# Editing a nanobody against a Paracoccus solute binding protein

The target is a transferrin-binding protein-like solute binding protein from Paracoccus, possibly just one domain of it.

Target sequence: MGLLEDWENAPYTTVSQMPQTGTATYRGVAMYGEGEVLSSAEMQANFANDSISGRLHNFQAQNGTPISGEVAIRNGVITGAEYSATLAGQLSAAGERASVSGTAYGDFSGRQAEIVDGSISAQVETSYGTEYVSGEMILKR

Starting nanobody: QVQLVESGGGLVQAEGSLRLSCLVSGDVFSSASLGWYRQAPGKQREFVARIFRYGGINYADSVRGRFTISKDNSKKTLYLQMGSLQPEDTAVYYCRLKGPGIYWGQGTQVTVSS

Computed backbone of the complex, before any changes:
């Protein structure tokens, strides 16, 4: 309730409102598919050099299947009040290993960039082939 | 100045359909997150559907499978196609834009008779 509501009620951060120095750590949640899988998310932004990175971890399947591993959010670049990054990682579920690659794109919200969101597009490669997975995340500091 | 104007509401019988439109003035439409909310008499305003800036779509559980949100960037118009309407869908429907500010329309009444 609180995180999504906070995001909805915060305007998108304008370029002039973006911090010019310092760092920030954002923590939140990601939802994949129609909620079949959730995870924790964290990201750290460095506004002095316009970089951002993080990880998706603590994956939880609604059907109870254990999921282990994590996915890095890396090579993130802040441009104006937006960012893009790549995803890479390894997960395991039901004895099957999965290689994850993809991208994340998102925006900052709030007058001091208090909230960051992301759209996740990923390929999940297993011995059974490749699946495309979408997700959305909201984090705040 | 950003303004949102809803239209397409009216009276419809149960199981009927309506299409709502929301015309947005200003240059913020294509870069915004857009949504529909509704408020029934005596109740709090509730979320109906949303299109995120990058295209993702959410629906409230009560409307999933019956309503479709869409937009047309060239016409700066947000739509809500409502099908299988029930008396419980009776409400004032509001368009909402999240951009450099938060903007609401004045609402359009939808009444579903049994």
């Amino acid at each position: 309730m609180g995180l999504l509501e906070d995001w909805e009620n915060a305007p998108y951060t304008t370029v002039s409102q973006m911090p010019q120095t310092g760092t920030a750590t954002y923590r939140g949640v990601a939802m994949y598919g129609e909620g079949e899988v959730l995870s924790s998310a964290e990201m750290q932004a460095n506004f002095a050099n316009d970089s951002i990175s993080g990880r998706l971890h603590n994956f939880q399947a609604q059907n109870g299947t254990p999921i282990s591993g994590e996915v890095a959010i890396r090579n993130g670049v802040i441009t104006g009040a937006e960012y893009s990054a790549t995803l890479a990682g390894q997960l395991s579920a039901a004895g099957e290993r999965a290689s994850v690659s993809g991208t994340a794109y998102g925006d900052f919200s709030g007058r001091q960039a208090e909230i960051v969101d992301g759209s996740i597009s990923a390929q999940v490669e297993t011995s059974y082939g490749t699946e495309y997975v979408s997700g959305e995340m909201i984090l705040k500091r | 100045q950003v303004q949102l104007v809803e239209s397409g509401g009216g009276l419809v019988q149960a199981e009927g359909s309506l299409r709502l439109s929301c015309l947005v003035s200003g240059d913020v439409f294509s870069s915004a997150s857009l949504g529909w909310y509704r408020q029934a008499p005596g109740k709090q305003r509730e979320f109906v559907a949303r299109i995120f800036r990058y295209g993702g779509i959410n629906y409230a559980d009560s409307v999933r499978g019956r309503f479709t949100i869409s937009k047309d960037n060239s016409k700066k118009t947000l739509y809500l196609q409502m099908g299988s309407l029930q008396p419980e869908d009776t409400a004032v429907y509001y368009c909402r834009l999240k951009g450099p500010g938060i903007y609401w329309g004045q609402g359009t009444q939808v009444t579903v008779s049994s």

Residues are numbered sequentially along each chain, not by an antibody scheme. Every structure and binding effect described here is computed; none is measured.

The site combines a helix (Leu4, Trp7, Glu8, Asn9), the loop after it (Ala10, Pro11, Tyr12) and strands bearing Glu82, Tyr105, Asp107, Ser109, Ser119 and Glu136. The nanobody's CDR3 follows the helix and loop, CDR1 sits near Trp7 and Tyr12, and CDR2 reaches across to the strands. Each mutant is built on the best design so far, the incumbent, and compared with it. Edits are always to the nanobody.

## 1. Arg53His, Gly99Met and Ile102Leu

Arg53 in CDR2 lies against the target's Tyr12 and forms a salt bridge with Asp107. In CDR3, Gly99 makes a backbone-to-backbone hydrogen bond with Tyr12, and Ile102 rests on Asn9 and Pro11.

Predicted binding is far weaker. The mutant cannot be placed reliably, so its contacts are unknown. Losing a positive charge or crowding the glycine position could each hurt, but the edits cannot be separated here.

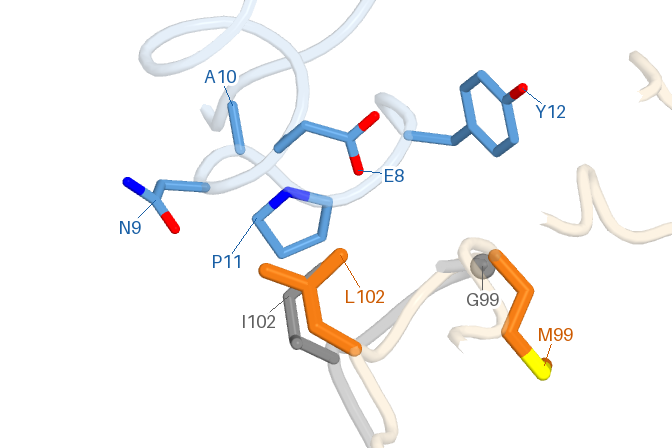
Ile102Leu and Gly99Met beside target residues Glu8 to Tyr12, with old side chains in gray, new ones in orange and the target's residues in blue. Dashes in these pictures mark polar contacts in a single prediction; the text counts only contacts that most of the models share.

## 2. Ser31Ile, Ser33Ala and Asn58Gln

In CDR1, Ser31 only grazes the target's Tyr12, while Ser33 sits against Trp7 and Tyr12. Asn58 in CDR2 has no consistent partner.

The combination is predicted to strengthen binding and becomes the incumbent. Ile31 still only grazes Tyr12, Ala33 keeps Trp7, and the longer Gln58 reaches the target's Met31. The nanobody's Lys98 also settles against Glu8. The added reach, or a nonpolar methyl beside tryptophan, may help, though no single edit can take the credit.

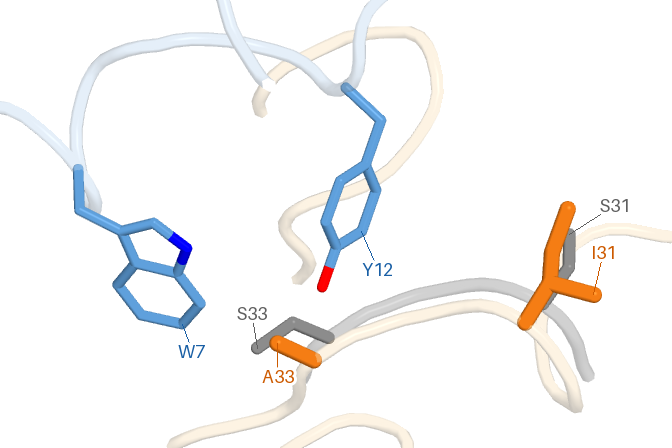
Ser33Ala and Ser31Ile with the target's Trp7 and Tyr12.

## 3. Ala32Ser

Ala32 in CDR1 makes only glancing contact with the target's Tyr12.

This mutant ranks higher, and Ser32 is carried forward. The serine touches Tyr12 just as lightly, so the contacts do not explain the predicted gain.

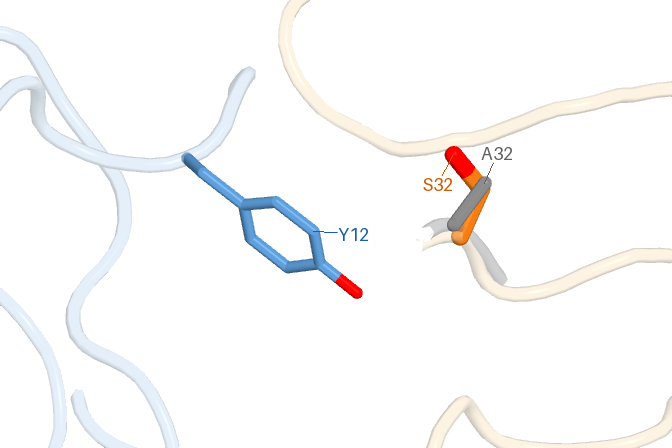
Ala32Ser near the target's Tyr12.

## 4. Gly99Trp

Gly99 pairs its backbone with that of the target's Tyr12.

The result is a large predicted loss. Trp99 merely brushes Tyr12, the backbone bond is gone, and the nanobody's Arg96 loses its hydrogen bond to Asn9. New contacts with Glu8, Glu34 and Glu82 do not compensate. Glycine probably allows a close approach or backbone shape that a bulky residue cannot match.

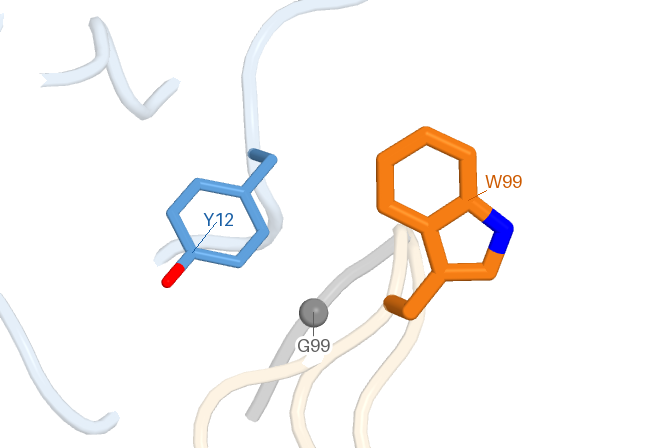
Gly99Trp and the target's Tyr12.

## 5. Ile102Val

Ile102 covers the target's Asn9 and Pro11, where the helix gives way to the loop.

With valine, the design is expected to be a stronger binder, and it takes over as incumbent. Val102 keeps both partners, while the nanobody's Tyr37 now leans on Glu8 and Arg96 gains a salt bridge to it. Trimming a carbon may let this side of the nanobody sit more snugly against the helix.

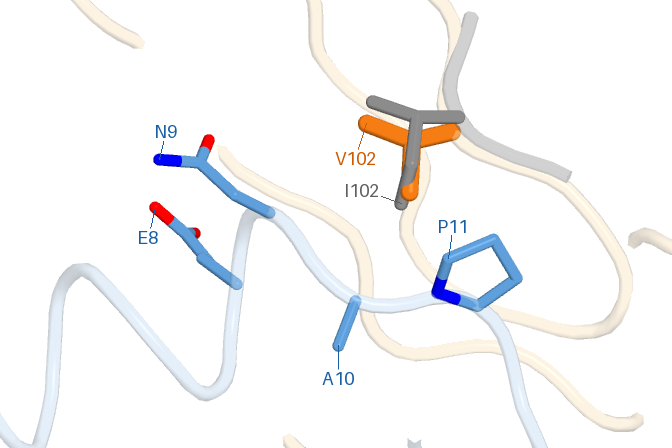
Ile102Val alongside the target's Glu8, Asn9, Ala10 and Pro11.

## 6. Phe52Leu, Tyr54Ser and Val102Pro

In the incumbent's CDR2, Phe52 lies against the target's Trp7 and Glu136, and Tyr54 against Tyr105 and Ser119. Val102 touches Asn9 and Pro11.

These edits are predicted to weaken binding sharply. Leu52 keeps only Trp7, Ser54 trades its packing for a hydrogen bond to Ser119, and Pro102 has no lasting contact. The incumbent's Ile31 backbone bond to Tyr12 also disappears. Lost packing surface is a plausible cause, but each edit's share is unknown.

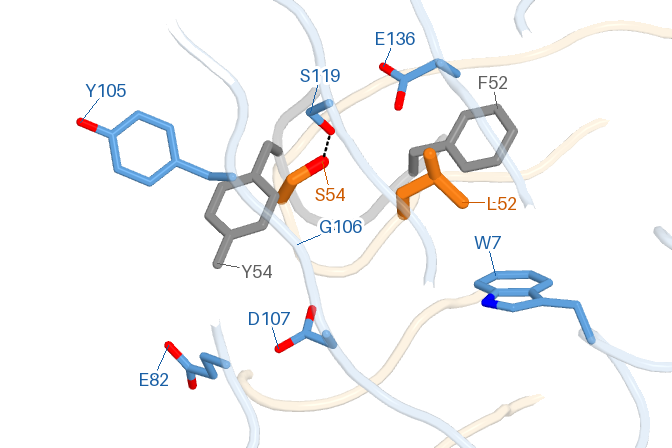
Tyr54Ser and Phe52Leu among target residues including Trp7, Tyr105, Ser119 and Glu136.

## 7. Lys98Leu

Lys98 in CDR3 runs along the target's Trp7, Glu8 and Tyr12. It hydrogen-bonds to Ser109 and to the backbones of Trp7 and Ala10.

The mutant ranks far lower, and no dependable binding geometry emerges. Leucine is greasy like lysine's stem but lacks its reach and charged amino tip, which likely anchors CDR3 among the target's oxygens.

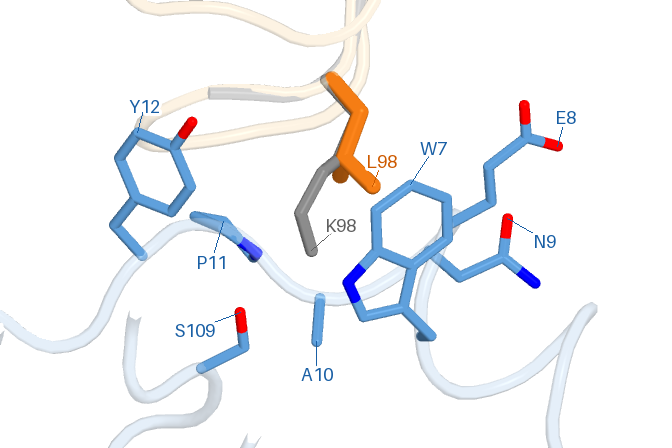
Lys98Leu laid onto the earlier design's pose, with target residues Trp7 to Tyr12 and Ser109.

## 8. Arg53Val

Arg53 now forms salt bridges with the target's Glu82 and Asp107.

Predicted binding is much weaker. Val53 touches Tyr12 but offers the acids nothing, and the nanobody loses both Ile31's bond to Tyr12 and Arg50's contact with Leu4. This acidic patch appears to need a long, positively charged partner.

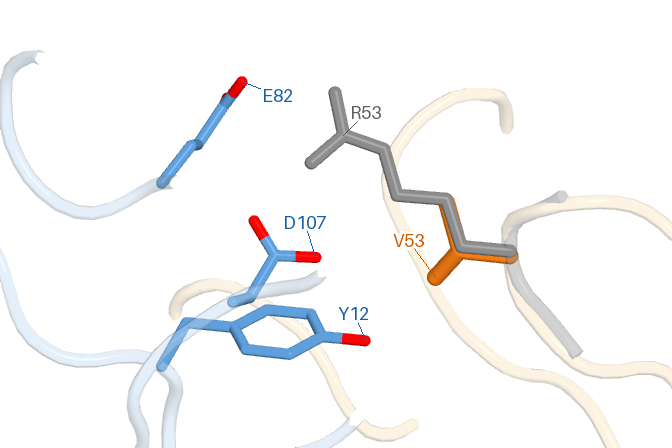
Arg53Val with the target's Tyr12, Glu82 and Asp107.

## 9. Tyr54Gln

Tyr54 lays its ring against the target's Tyr105 and Ser119.

Glutamine brings a large predicted loss. It hydrogen-bonds to Glu82 and Asp107 and still touches Tyr105, yet the Ser119 contact goes, as do the links from the nanobody's Ile31 and Pro100 to Tyr12. Since the serine mutant also fell despite a new hydrogen bond, a broad ring seems more valuable here than extra polar contacts.

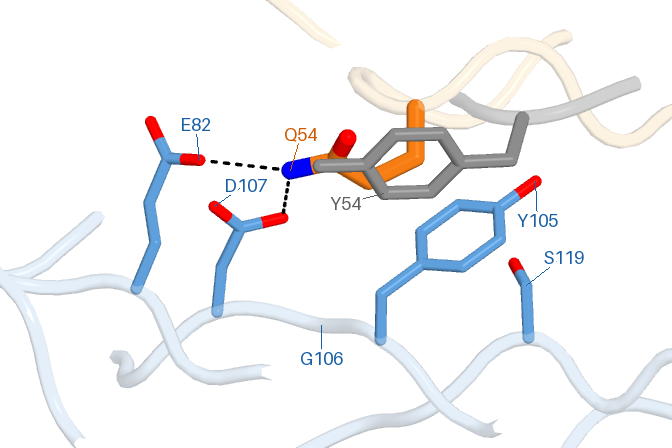
Tyr54Gln beside the target's Glu82, Tyr105, Asp107 and Ser119.

## 10. Phe52Asn

Phe52 spans the target's Trp7 and Glu136.

This mutant is expected to be a far weaker binder. Asn52 hydrogen-bonds to Ser119 but leaves both former partners, and the neighboring Tyr54 slips off Ser119. A small amide probably cannot replace a large nonpolar face against tryptophan.

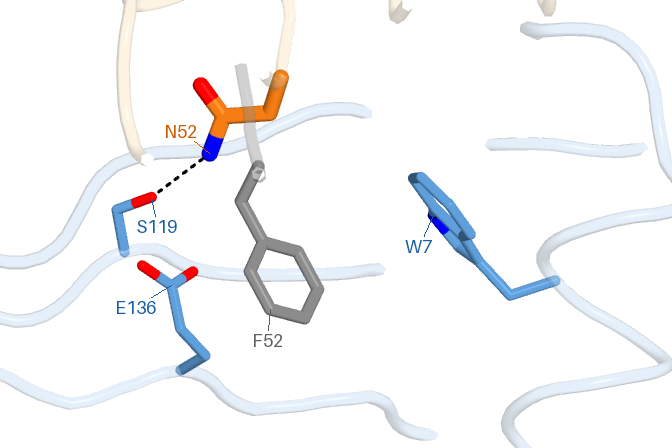
Phe52Asn with the target's Trp7, Ser119 and Glu136.

## 11. Arg96Lys

Arg96 in CDR3 lies along the target's Glu8, forming a salt bridge with its side chain and hydrogen bonds to its backbone and to Asn9.

Predicted binding is about the same, so the incumbent stays. Lys96 preserves everything but the backbone bond, suggesting that charge and reach matter more here than arginine's particular shape.

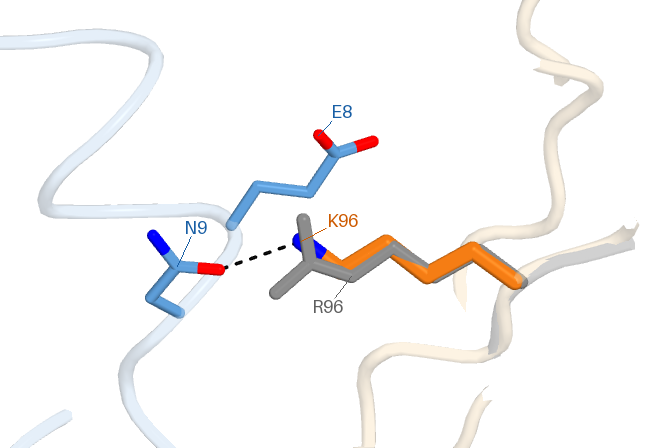
Arg96Lys facing the target's Glu8 and Asn9.

## 12. Ile31Val

Ile31 hydrogen-bonds to the target's Tyr12 through its own backbone.

The ranking is essentially unchanged, and isoleucine is retained. Val31 makes the same bond, which presumably does not depend on the missing carbon.

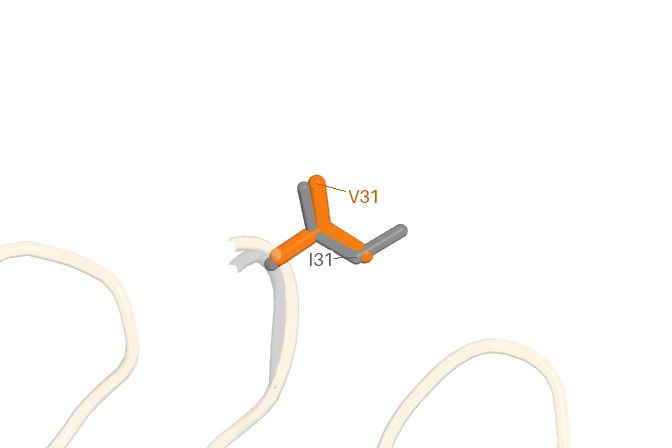
Ile31Val, with no target residue close enough to be drawn.

## 13. Ser32Phe, Phe52Lys and Gly56Arg

Ser32 skims the target's Tyr12, Phe52 contacts Trp7 and Glu136, and Gly56 in CDR2 just reaches Glu136.

Together the edits are predicted to weaken binding greatly, and the nanobody's placement becomes uncertain. Removing Phe52's ring was already costly in the asparagine mutant, and bulk at 32 and 56 may add crowding. Positive charges near Glu136 do not rescue this combination.

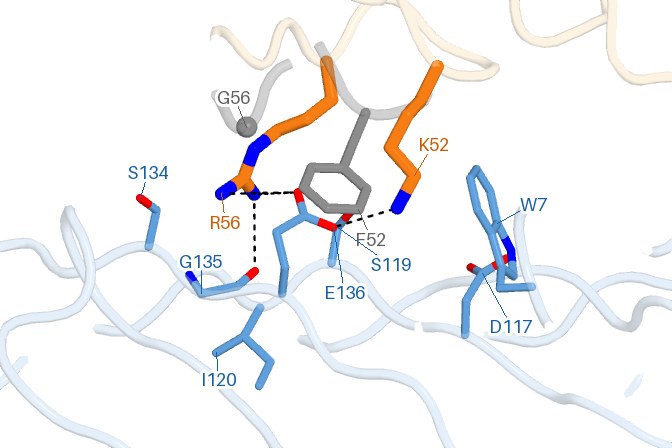
Phe52Lys and Gly56Arg near target residues including Trp7, Asp117, Ser119 and Glu136.

## 14. Arg53Lys, Lys98Glu and Gly99His

Arg53 pairs with the target's Glu82 and Asp107, Lys98 bonds to Trp7, Ala10 and Ser109, and Gly99 holds the backbone of Tyr12.

The mutant ranks well below the incumbent, a large predicted loss. Lys53 keeps its salt bridges, but Glu98 puts a negative charge near the target's Glu8. His99 takes over several of Lys98's contacts, while the nanobody's Tyr37 lets go of Glu8. Repulsion and a displaced CDR3 are likely contributors, though neither is isolated.

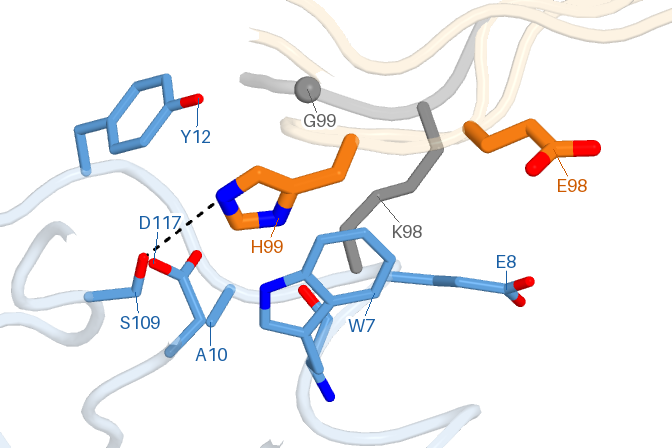
Gly99His and Lys98Glu, with the old binder laid onto the new pose, near the target's Trp7, Glu8, Tyr12 and Ser109.

## 15. Ala33Arg, Phe52Asn and Val102Asn

Ala33 and Phe52 both touch the target's Trp7, with Phe52 also meeting Glu136. Val102 rests against Asn9 and Pro11.

Predicted binding drops steeply, leaving no trustworthy arrangement to inspect. Phe52Asn caused a large predicted loss alone. Arginine may also crowd Trp7, and asparagine may suit Pro11 poorly, but this mutant cannot establish either.

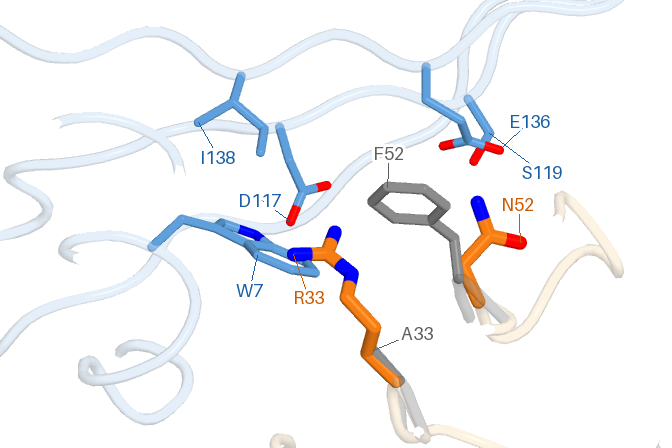
Ala33Arg and Phe52Asn laid onto the earlier design's pose, near target residues including Trp7, Ser119 and Glu136.

## What this target wants

The best design is mutant 5, carrying Ser31Ile, Ala32Ser, Ser33Ala, Asn58Gln and Ile102Val. It ranks far above the start, and its interface is predicted with confidence.

Final nanobody: QVQLVESGGGLVQAEGSLRLSCLVSGDVFSISALGWYRQAPGKQREFVARIFRYGGIQYADSVRGRFTISKDNSKKTLYLQMGSLQPEDTAVYYCRLKGPGVYWGQGTQVTVSS

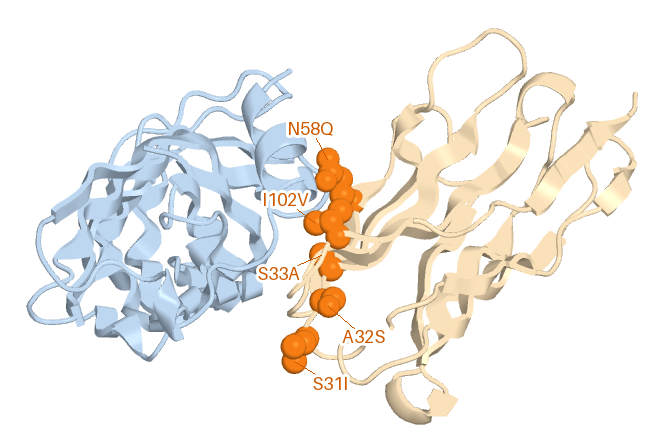
The final complex, with the target in pale blue, the nanobody in pale orange and side chains that differ from the start as orange spheres.

The predictions favor positive charges placed against specific partners: Lys98 among the target's Trp7, Ala10 and Ser109, Arg53 at Glu82 and Asp107, and arginine or lysine at 96 beside Glu8. The nanobody's Tyr37 and Arg50 also hold Glu8, and Arg64 pairs with Glu34, although these positions were never edited.

They also favor aromatic rings at 52 and 54, against the target's Trp7 and Tyr105 respectively, and glycine at 99 for backbone pairing with Tyr12. Valine is preferred to isoleucine at 102, serine to alanine at 32, and either isoleucine or valine serves at 31. Ala33 and Gln58 are supported only as part of a combination.

The changes to avoid, by these predictions, are removing the positive charge at 53 or 98, adding bulk at 99, and trading either CDR2 ring for a smaller polar side chain, even one that makes new hydrogen bonds.